# An antibody Fv against a bacterial nickel-type superoxide dismutase maturation protease

An aspartate in a short loop between two strands marks the site considered here, on the bacterial nickel-type superoxide dismutase maturation protease. The binder is an antibody Fv with a heavy chain (HC) and a light chain (LC). All structures and effects below are predictions from a model, and none has been checked by experiment.

Target sequence: MRVTGASMLPTLRAGDEVFVDPRAYRHRLPQPGEIVVAWHPYQSDLKLIKRVATITADGDCFLASDNPAEGSDSRAFGAVPSQRLIGKVTSRRGASG

Starting Fv: VH: EVQLVESGGGLVQPGGSLRLSCAASGFSISSYWIHWVRQAPGKGLEWVASISSDLGQTYYADSVKGRFTISADTSKNTAYLQMNSLRAEDTAVYYCARRGDSRRYGHGAMAYWGQGTLVTVSS VL: DIQMTQSPSSLSASVGDRVTITCRASQSVYDFLAWYQQKPGKAPKLLIYSASTLQSGVPSRFSGSRSGTDFTLTISSLQPEDFATYYCQQVFTLPPTFGQGTKVEIK

Here is the predicted structure of the unmutated complex.
């Protein structure tokens, strides 16, 4: 998966490729600090890459951008149900060229 | 309709054990977390434990960790709280609870509660 | 853990009074705040979730608001059935901590 936008700066830059384990969350929730890919709760066909800031008291994921200036995360759209998680980001490869 | 019914409370001596049940109807416990919340006589509410039976994940308050075990039997649609090494301070009404029906924003307020079961730990 | 400090611990009021109960979180919980009503011998009843959203079936005289980490439950005109104990709870993170409660008594 290729990163677009600036929400995960400085951790991930636009053009980086990330590797996603789609099985990471079949039998567990994320730990805080993990980077996940999820479906946007309101925009069809939009995937998000965000860091899990916390797991809420009923098991939803409060997602945060690593870029402090970027607020298009759970501060705006609320916590995301675990059913919307696509997978865990396990590694990245920077854009070469 | 959504209903939760606790049972298994009673009088037990310090150091003893007791198992509480939370029988659910109107929904599958595999679709929602089940929470245990207790209230000592004349005191406030205290969260005790939670289970996601679908994910097999359990969570405990520090005050009960290592002594209490939350579990679920989805074939009986029932959650359990096994309480071991009971202390006087565990005396309380124990409620089970579930969040409201909406999953869109994941704001997990406890909309459904049982009527509670009393556990008294006294020598 | 996030502490929820609720005030006052008790109050006396008359039917028709406007009642305000406050709850302060020790750190941000955003809008992940619930209010409950509890009568003696009964389970808590959810009044408000998401800080300001009224639960279905709850009378419109109840309202909730947030300013930063300060949350307010308001009863605009107290009714006889509103004499109870009220609790706030943050549901932002585990453990989902409650305030210590506010008992509303008849004057």
């Amino acid at each position: 998966m290729r990163v677009t936008g600036a929400s995960m700066l400085p951790t991930l830059r636009a053009g980086d490729e990330v590797f996603v384990d789609p099985r990471a969350y079949r039998h567990r929730l994320p730990q805080p600090g993990e980077i996940v890919v999820a479906w946007h709760p309101y925009q069809s066909d939009l995937k998000l890459i965000k860091r899990v800031a916390t797991i809420t008291a009923d098991g939803d994921c409060f997602l945060a951008s690593d870029n402090p200036a970027e607020g298009s995360d759970s501060r705006a759209f609320g916590a995301v149900p675990s059913q919307r998680l696509i997978g865990k980001v396990t590694s990245r490869r920077g854009a070469s060229g | 309709e959504v209903q939760l019914v606790e049972s298994g409370g009673g009088l037990v001596q310090p150091g003893g054990s007791l198992r509480l049940s939370c029988a659910a109807s109107g929904f599958s416990i595999s679709s929602y977390w089940i929470h245990w919340v207790r209230q000592a006589p004349g005191k406030g509410l205290e969260w005790v434990a939670s289970i996601s039976s679908d994910l097999g994940q359990t969570y405990y308050a520090d005050s009960v960790k290592g002594r209490f075990t939350i579990s679920a039997d989805t074939s009986k649609n029932t959650a359990y709280l096994q309480m071991n090494s009971l202390r006087a301070e565990d005396t309380a009404v124990y409620y089970c609870a579930r969040r409201g029906d909406s999953r869109r924003y994941g704001h997990g307020a406890m909309a459904y509660w049982g009527q509670g079961t009393l556990v008294t730990v006294s020598s | 853990d996030i502490q929820m400090t609720q005030s006052p611990s008790s109050l006396s009021a008359s039917v028709g009074d406007r009642v305000t109960i406050t709850c302060r979180a020790s750190q941000s919980v955003y809008d992940f705040l619930a209010w409950y009503q509890q009568k003696p011998g009964k389970a808590p009843k959810l009044l408000i979730y998401s800080a300001s959203t009224l639960q279905s079936g709850v009378p419109s005289r109840f309202s909730g608001s947030r300013s930063g980490t300060d949350f307010t439950l308001t009863i605009s005109s107290l009714q006889p059935e509103d004499f109870a104990t009220y609790y706030c709870q943050q549901v932002f993170t585990l453990p989902p901590t409650f305030g210590q409660g506010t008992k509303v008594e008849i004057k």

Numbering runs sequentially along each chain and follows no antibody scheme. Each candidate carries one swap in the template, meaning the best design so far, and replaces that template only if it fares better.

## CDR-H3, CDR-L1 and CDR-H1

Within the binder, the HC p.Tyr105His swap in CDR-H3 leaves predicted affinity about the same. A phenol gives way to a smaller, more polar ring. Neither the starting Fv nor this candidate can be placed reliably on the target, so their contacts cannot be compared. The starting Fv remains the template.

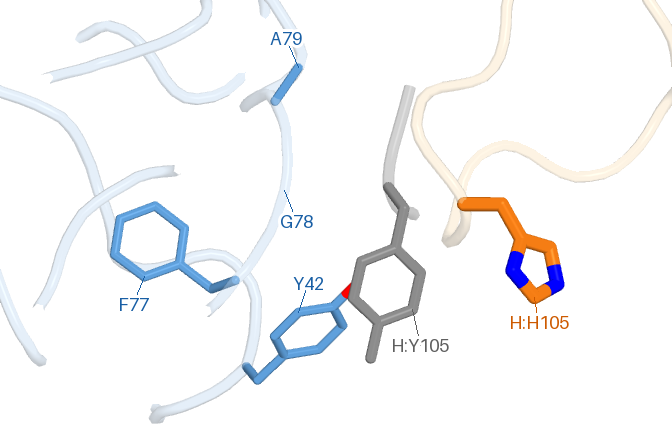
HC p.Tyr105His is shown with the old side chain in gray, the new one in orange, and target Tyr42, Phe77, Gly78 and Ala79 in blue. These views use one predicted model apiece and draw its polar contacts as dashes; a bond that most other predictions lack is treated as absent in the text.

LC p.Tyr30Pro, in CDR-L1, probably impairs binding, according to the model. Proline removes an aromatic surface and restricts the backbone. Either could be costly, but the binding mode is still unresolved.

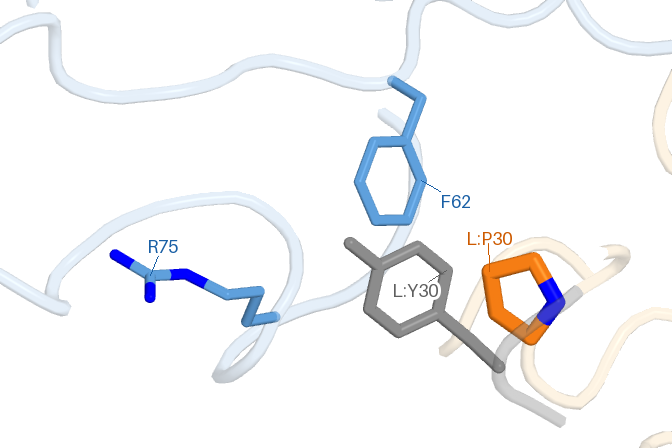
LC p.Tyr30Pro is shown with target Phe62 and Arg75.

Relative to the template, HC p.Trp33Phe in CDR-H1 weakens the modelled association. Phenylalanine is still aromatic but lacks the breadth and hydrogen-bond donor of the indole. There are no dependable contacts to show which difference matters.

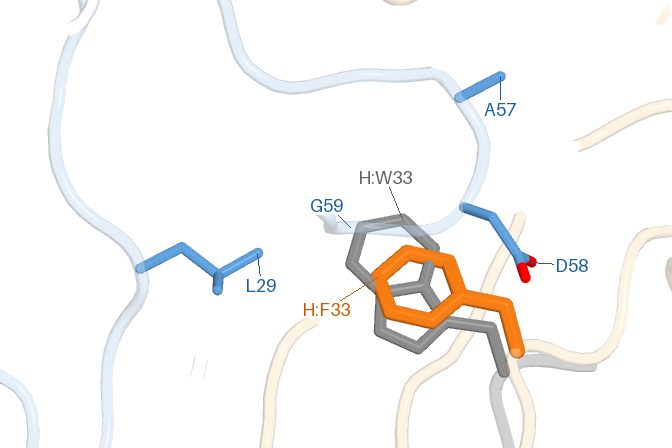
HC p.Trp33Phe is shown with target Leu29, Ala57, Asp58 and Gly59.

## CDR-L3

In comparison to the template, the binder carrying LC p.Pro96Leu shows a loss of predicted affinity. The swap frees the backbone from the proline ring while adding bulk. With both designs uncertainly positioned, contacts offer no explanation.

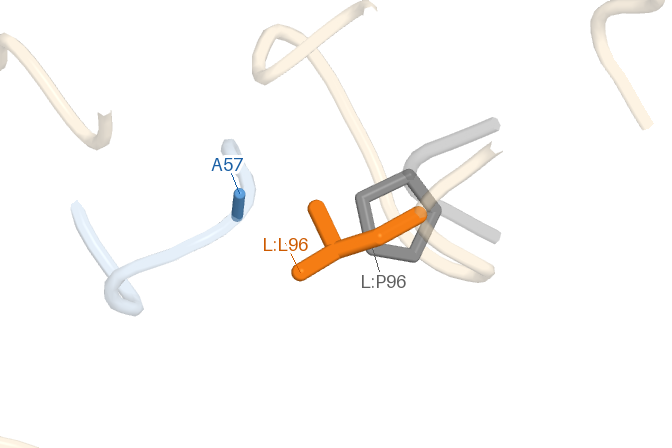
LC p.Pro96Leu is shown with target Ala57.

The LC p.Leu94Gln swap decreases the binder's computed affinity. An amide replaces a branched hydrocarbon, which may sacrifice useful nonpolar surface, although no reliable geometry supports that inference.

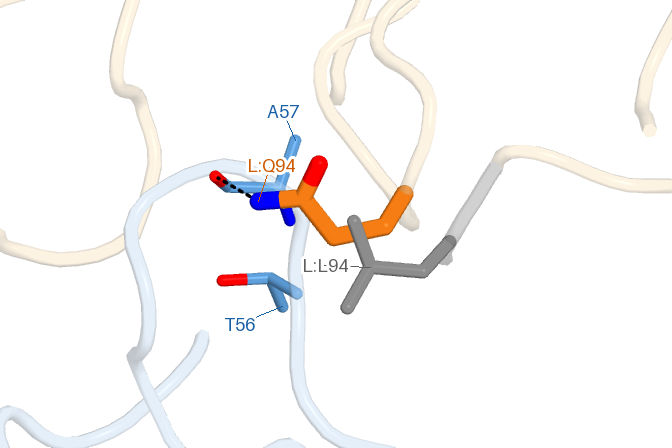
LC p.Leu94Gln is shown with target Thr56 and Ala57.

LC p.Pro96Ala is predicted to improve binding. The Fv now takes up a defined position, with LC Ala96 just grazing target Ala57. So light a contact hardly explains the gain. Since leucine also removes the ring yet fares worse, the loop may need both backbone freedom and a small side chain here. This candidate becomes the template.

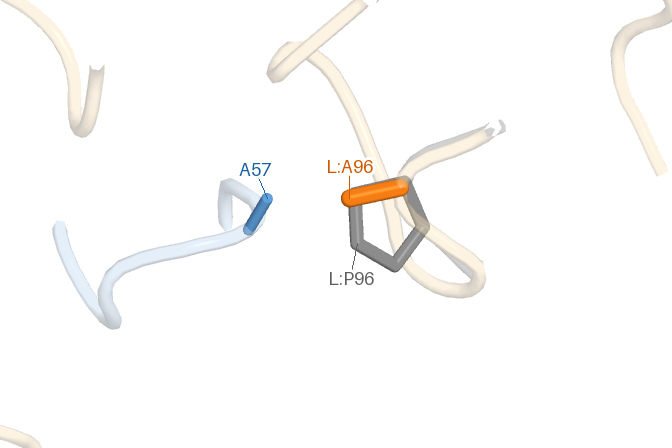
LC p.Pro96Ala is shown with target Ala57.

## CDR-H2 and neighboring CDR-H1

Relative to the new template, HC p.Tyr59Ala in CDR-H2 greatly weakens the predicted association. The tyrosine only brushes target Leu29, yet without it the Fv has no settled position. The direct contact seems too small to account for this, and the ring may instead support the surrounding binder loops.

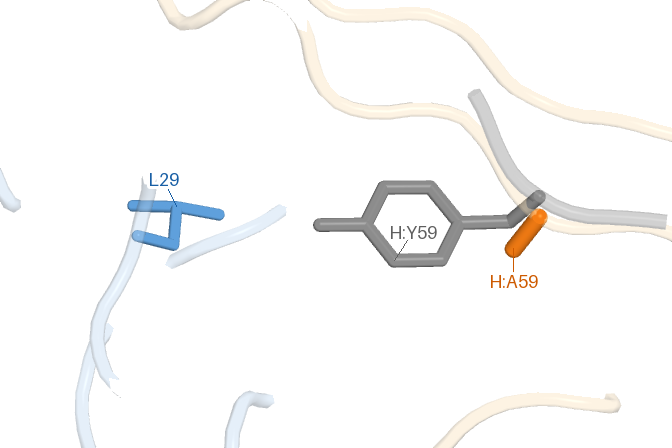
HC p.Tyr59Ala is laid onto the earlier design's pose, beside target Leu29.

Compared with the template, the binder carrying HC p.Trp33Gln shows a large loss of modelled affinity. The indole lies against target Leu29, Asp58 and Gly59, spanning two segments of the target chain, whereas the glutamine candidate cannot be placed with confidence. Together with the earlier phenylalanine result, this suggests a need for the full indole.

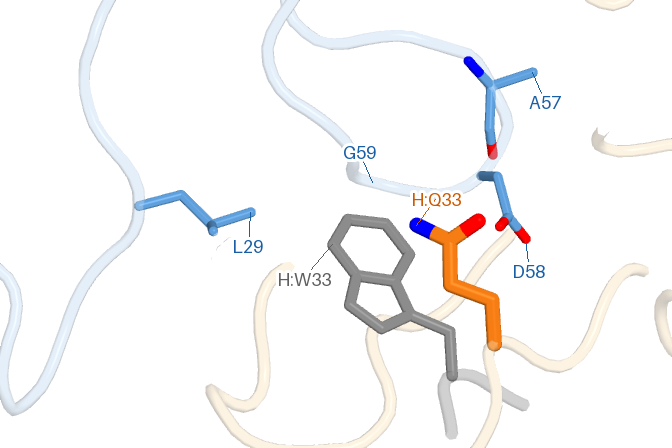
HC p.Trp33Gln is shown with target Leu29, Ala57, Asp58 and Gly59.

Within CDR-H2, the HC p.Gln57Met swap sharply decreases predicted affinity. Glutamine rests against target Arg28, and with methionine the binding mode becomes uncertain. The two side chains have similar reach, so the polar amide may be what suits this charged neighbor.

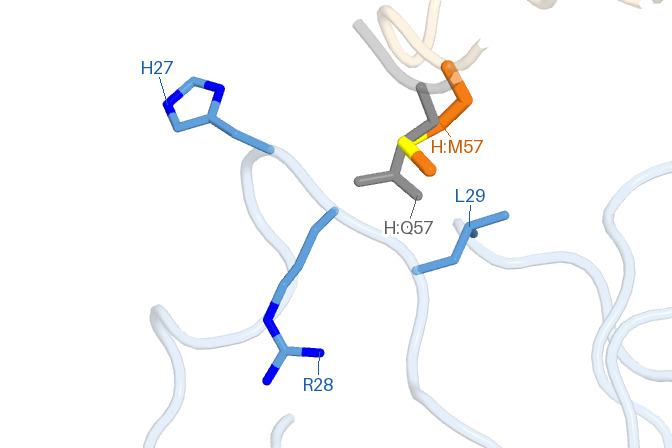
HC p.Gln57Met is shown with target His27, Arg28 and Leu29.

HC p.Gln57Trp is expected to impair binding severely. The arrangement that holds glutamine against target Arg28 again gives way to an ill-defined one. A flexible hydrophobe and a bulky aromatic both fare poorly, consistent with a preference for a polar side chain of moderate size.

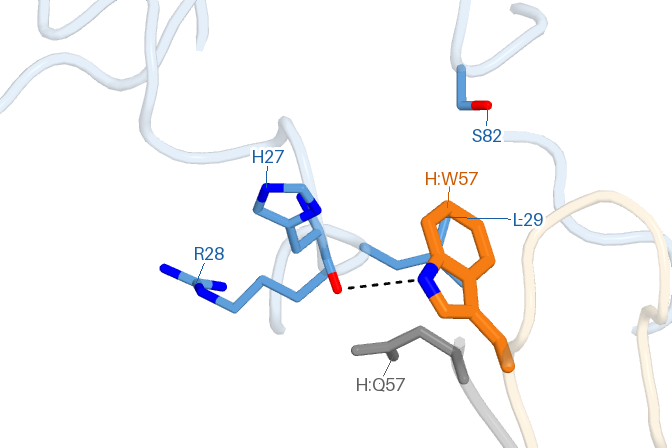
HC p.Gln57Trp is shown with target His27, Arg28, Leu29 and Ser82.

Relative to the template, HC p.Leu55Met in CDR-H2 greatly weakens the computed association. Leucine nestles against target His27 and Leu29, while the methionine candidate has no dependable placement. Both residues are hydrophobic, so leucine's compact, branched shape may be the relevant feature. None of these HC swaps is carried forward.

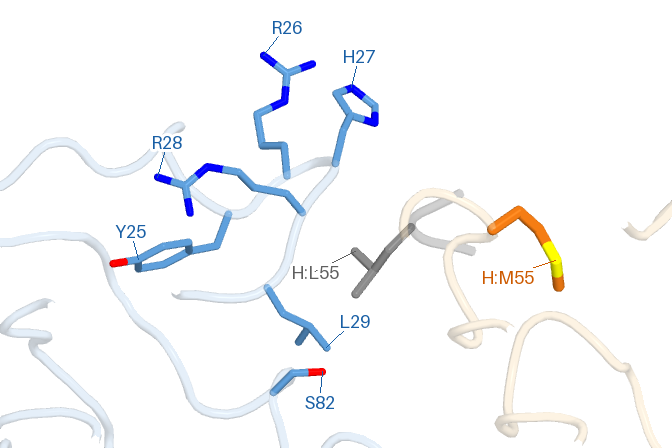
HC p.Leu55Met is laid onto the earlier design's pose, with target Tyr25, Arg26, His27, Arg28, Leu29 and Ser82.

## CDR-L3 and the target's Ala57–Asp58 loop

In comparison to the template, the binder carrying LC p.Val91Arg shows a large gain in predicted affinity. Valine packs against target Ala57, and their backbones share a hydrogen bond. Arginine keeps both interactions and adds a salt bridge to target Asp58, although HC His35 no longer packs against that aspartate. The gain plausibly comes from a long, positively charged side chain reaching a carboxylate with which valine cannot pair. This candidate, which retains LC Ala96, becomes the template.

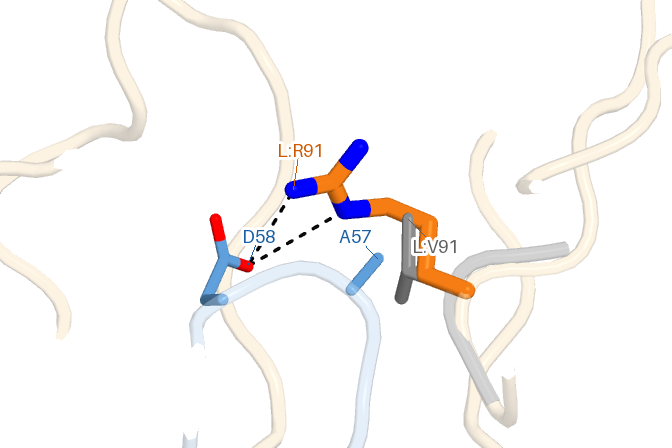
LC p.Val91Arg is shown with target Ala57 and Asp58.

The LC p.Phe92Thr swap sharply decreases the binder's modelled affinity. The phenyl ring covers target Thr54 and Phe62, on the strands flanking the loop, and with threonine the complex is no longer well defined. A short polar side chain is probably unable to span that surface.

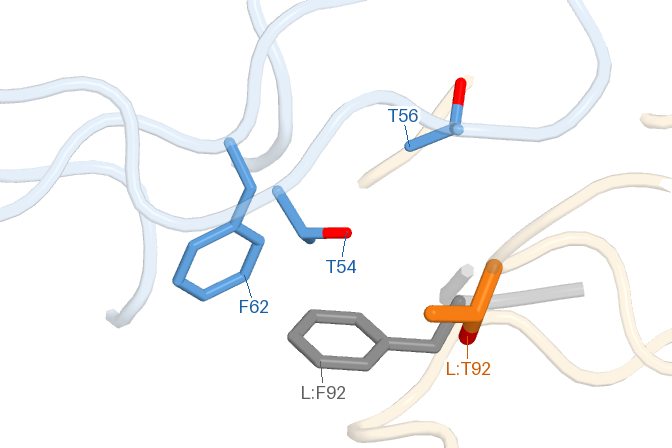
LC p.Phe92Thr is shown with target Thr54, Thr56 and Phe62.

LC p.Leu94Val is predicted to impair binding greatly. Both side chains contact target Ala57, so the local packing does not explain the result. Elsewhere, three packing contacts disappear: HC Leu55 with target His27, HC Gln57 with target Arg28, and HC Arg99 with target Asp58. Meanwhile, HC Trp33 gains a hydrogen bond to the backbone of target Asp58, and HC Tyr105 meets target Arg84. The shorter valine may shift how the whole Fv sits. Given the earlier glutamine result, both the reach and the nonpolar character of leucine appear useful.

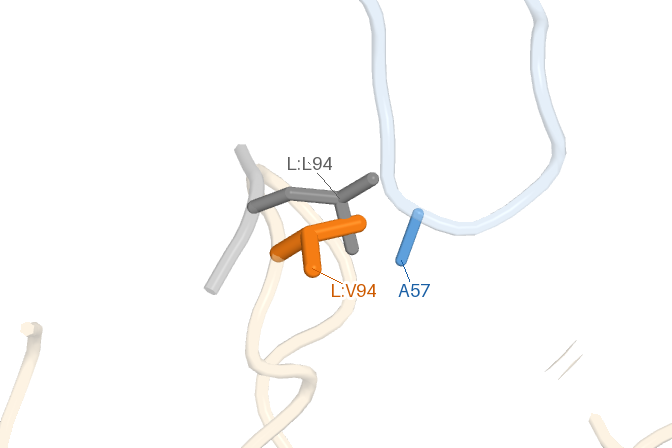
LC p.Leu94Val is shown with target Ala57.

Relative to the template, LC p.Arg91Tyr weakens the predicted association. Tyrosine preserves the backbone hydrogen bond with target Ala57 but loses the packing there and the salt bridge to target Asp58. HC His35 returns to pack against that aspartate and HC Arg99 forms a salt bridge with it, apparently without making up the difference. LC Arg91 stays in the template.

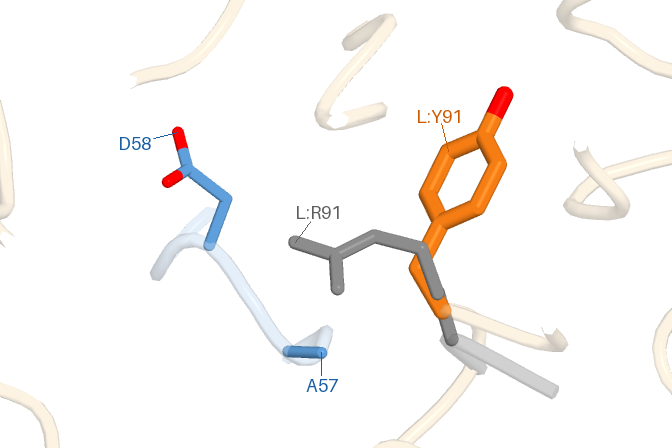
LC p.Arg91Tyr is shown with target Ala57 and Asp58.

## The edge of CDR-H2

Compared with the template, the binder carrying HC p.Asp54Ser shows a gain in computed affinity. Neither residue makes a lasting contact with the target, so the effect seems indirect. HC Trp33 acquires a hydrogen bond to the backbone of target Asp58, but that bond also appears with LC p.Leu94Val and is no guarantee of improvement. Removing a negative charge might ease the approach to target Asp58 and Asp60, or let CDR-H2 settle differently. The swap is kept.

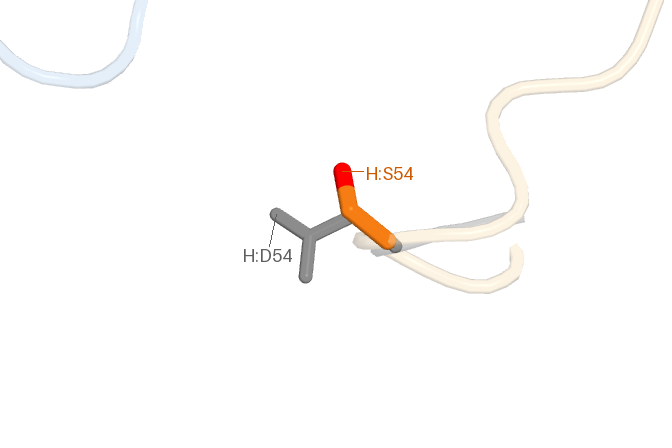
HC p.Asp54Ser is shown with no target residue close enough to be drawn.

## The whole interface

The best design overall combines HC p.Asp54Ser with LC p.Val91Arg/p.Pro96Ala. It is predicted to bind far better than the starting Fv, and its interface is modelled with moderate confidence.

Final Fv: VH: EVQLVESGGGLVQPGGSLRLSCAASGFSISSYWIHWVRQAPGKGLEWVASISSSLGQTYYADSVKGRFTISADTSKNTAYLQMNSLRAEDTAVYYCARRGDSRRYGHGAMAYWGQGTLVTVSS VL: DIQMTQSPSSLSASVGDRVTITCRASQSVYDFLAWYQQKPGKAPKLLIYSASTLQSGVPSRFSGSRSGTDFTLTISSLQPEDFATYYCQQRFTLPATFGQGTKVEIK

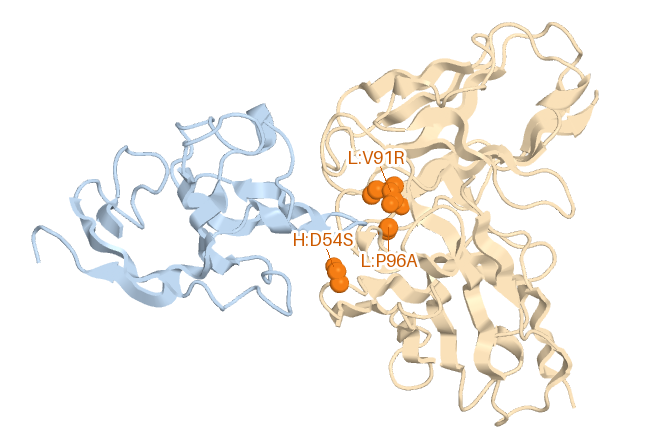
The final complex is shown with the target in pale blue, the binder in pale orange, and the side chains that differ from the start as orange spheres.

The predictions favor a binder that surrounds target Ala57 and Asp58. LC Arg91 supplies a backbone hydrogen bond to the alanine and a positive charge for the aspartate, while LC Leu94 packs against the alanine. HC His35 hydrogen-bonds to the aspartate, HC Arg99 lies against it, and the broad indole of HC Trp33 links this loop to target Leu29.

Around that center, the model favors an aromatic ring at LC Phe92 over target Thr54 and Phe62, a branched hydrophobe at HC Leu55 against target Leu29, and an amide at HC Gln57, which meets target Arg28 and hydrogen-bonds to the backbone of target Leu29. LC Tyr30 and LC Phe32 add aromatic cover around target Phe62, though the latter is never varied. HC Tyr105 reaches target Pro41, Tyr42 and Pro81, with histidine doing about as well in the starting Fv.

Where direct contact is slight or absent, the predictions favor a small alanine at LC position 96 and a neutral serine at HC position 54, but they also call for keeping HC Tyr59. They argue against giving up the charge of LC Arg91, shrinking HC Trp33 or LC Phe92, putting proline at LC position 30, or making HC Gln57 hydrophobic. Even conservative replacements of HC Leu55 and LC Leu94 carry a large predicted cost.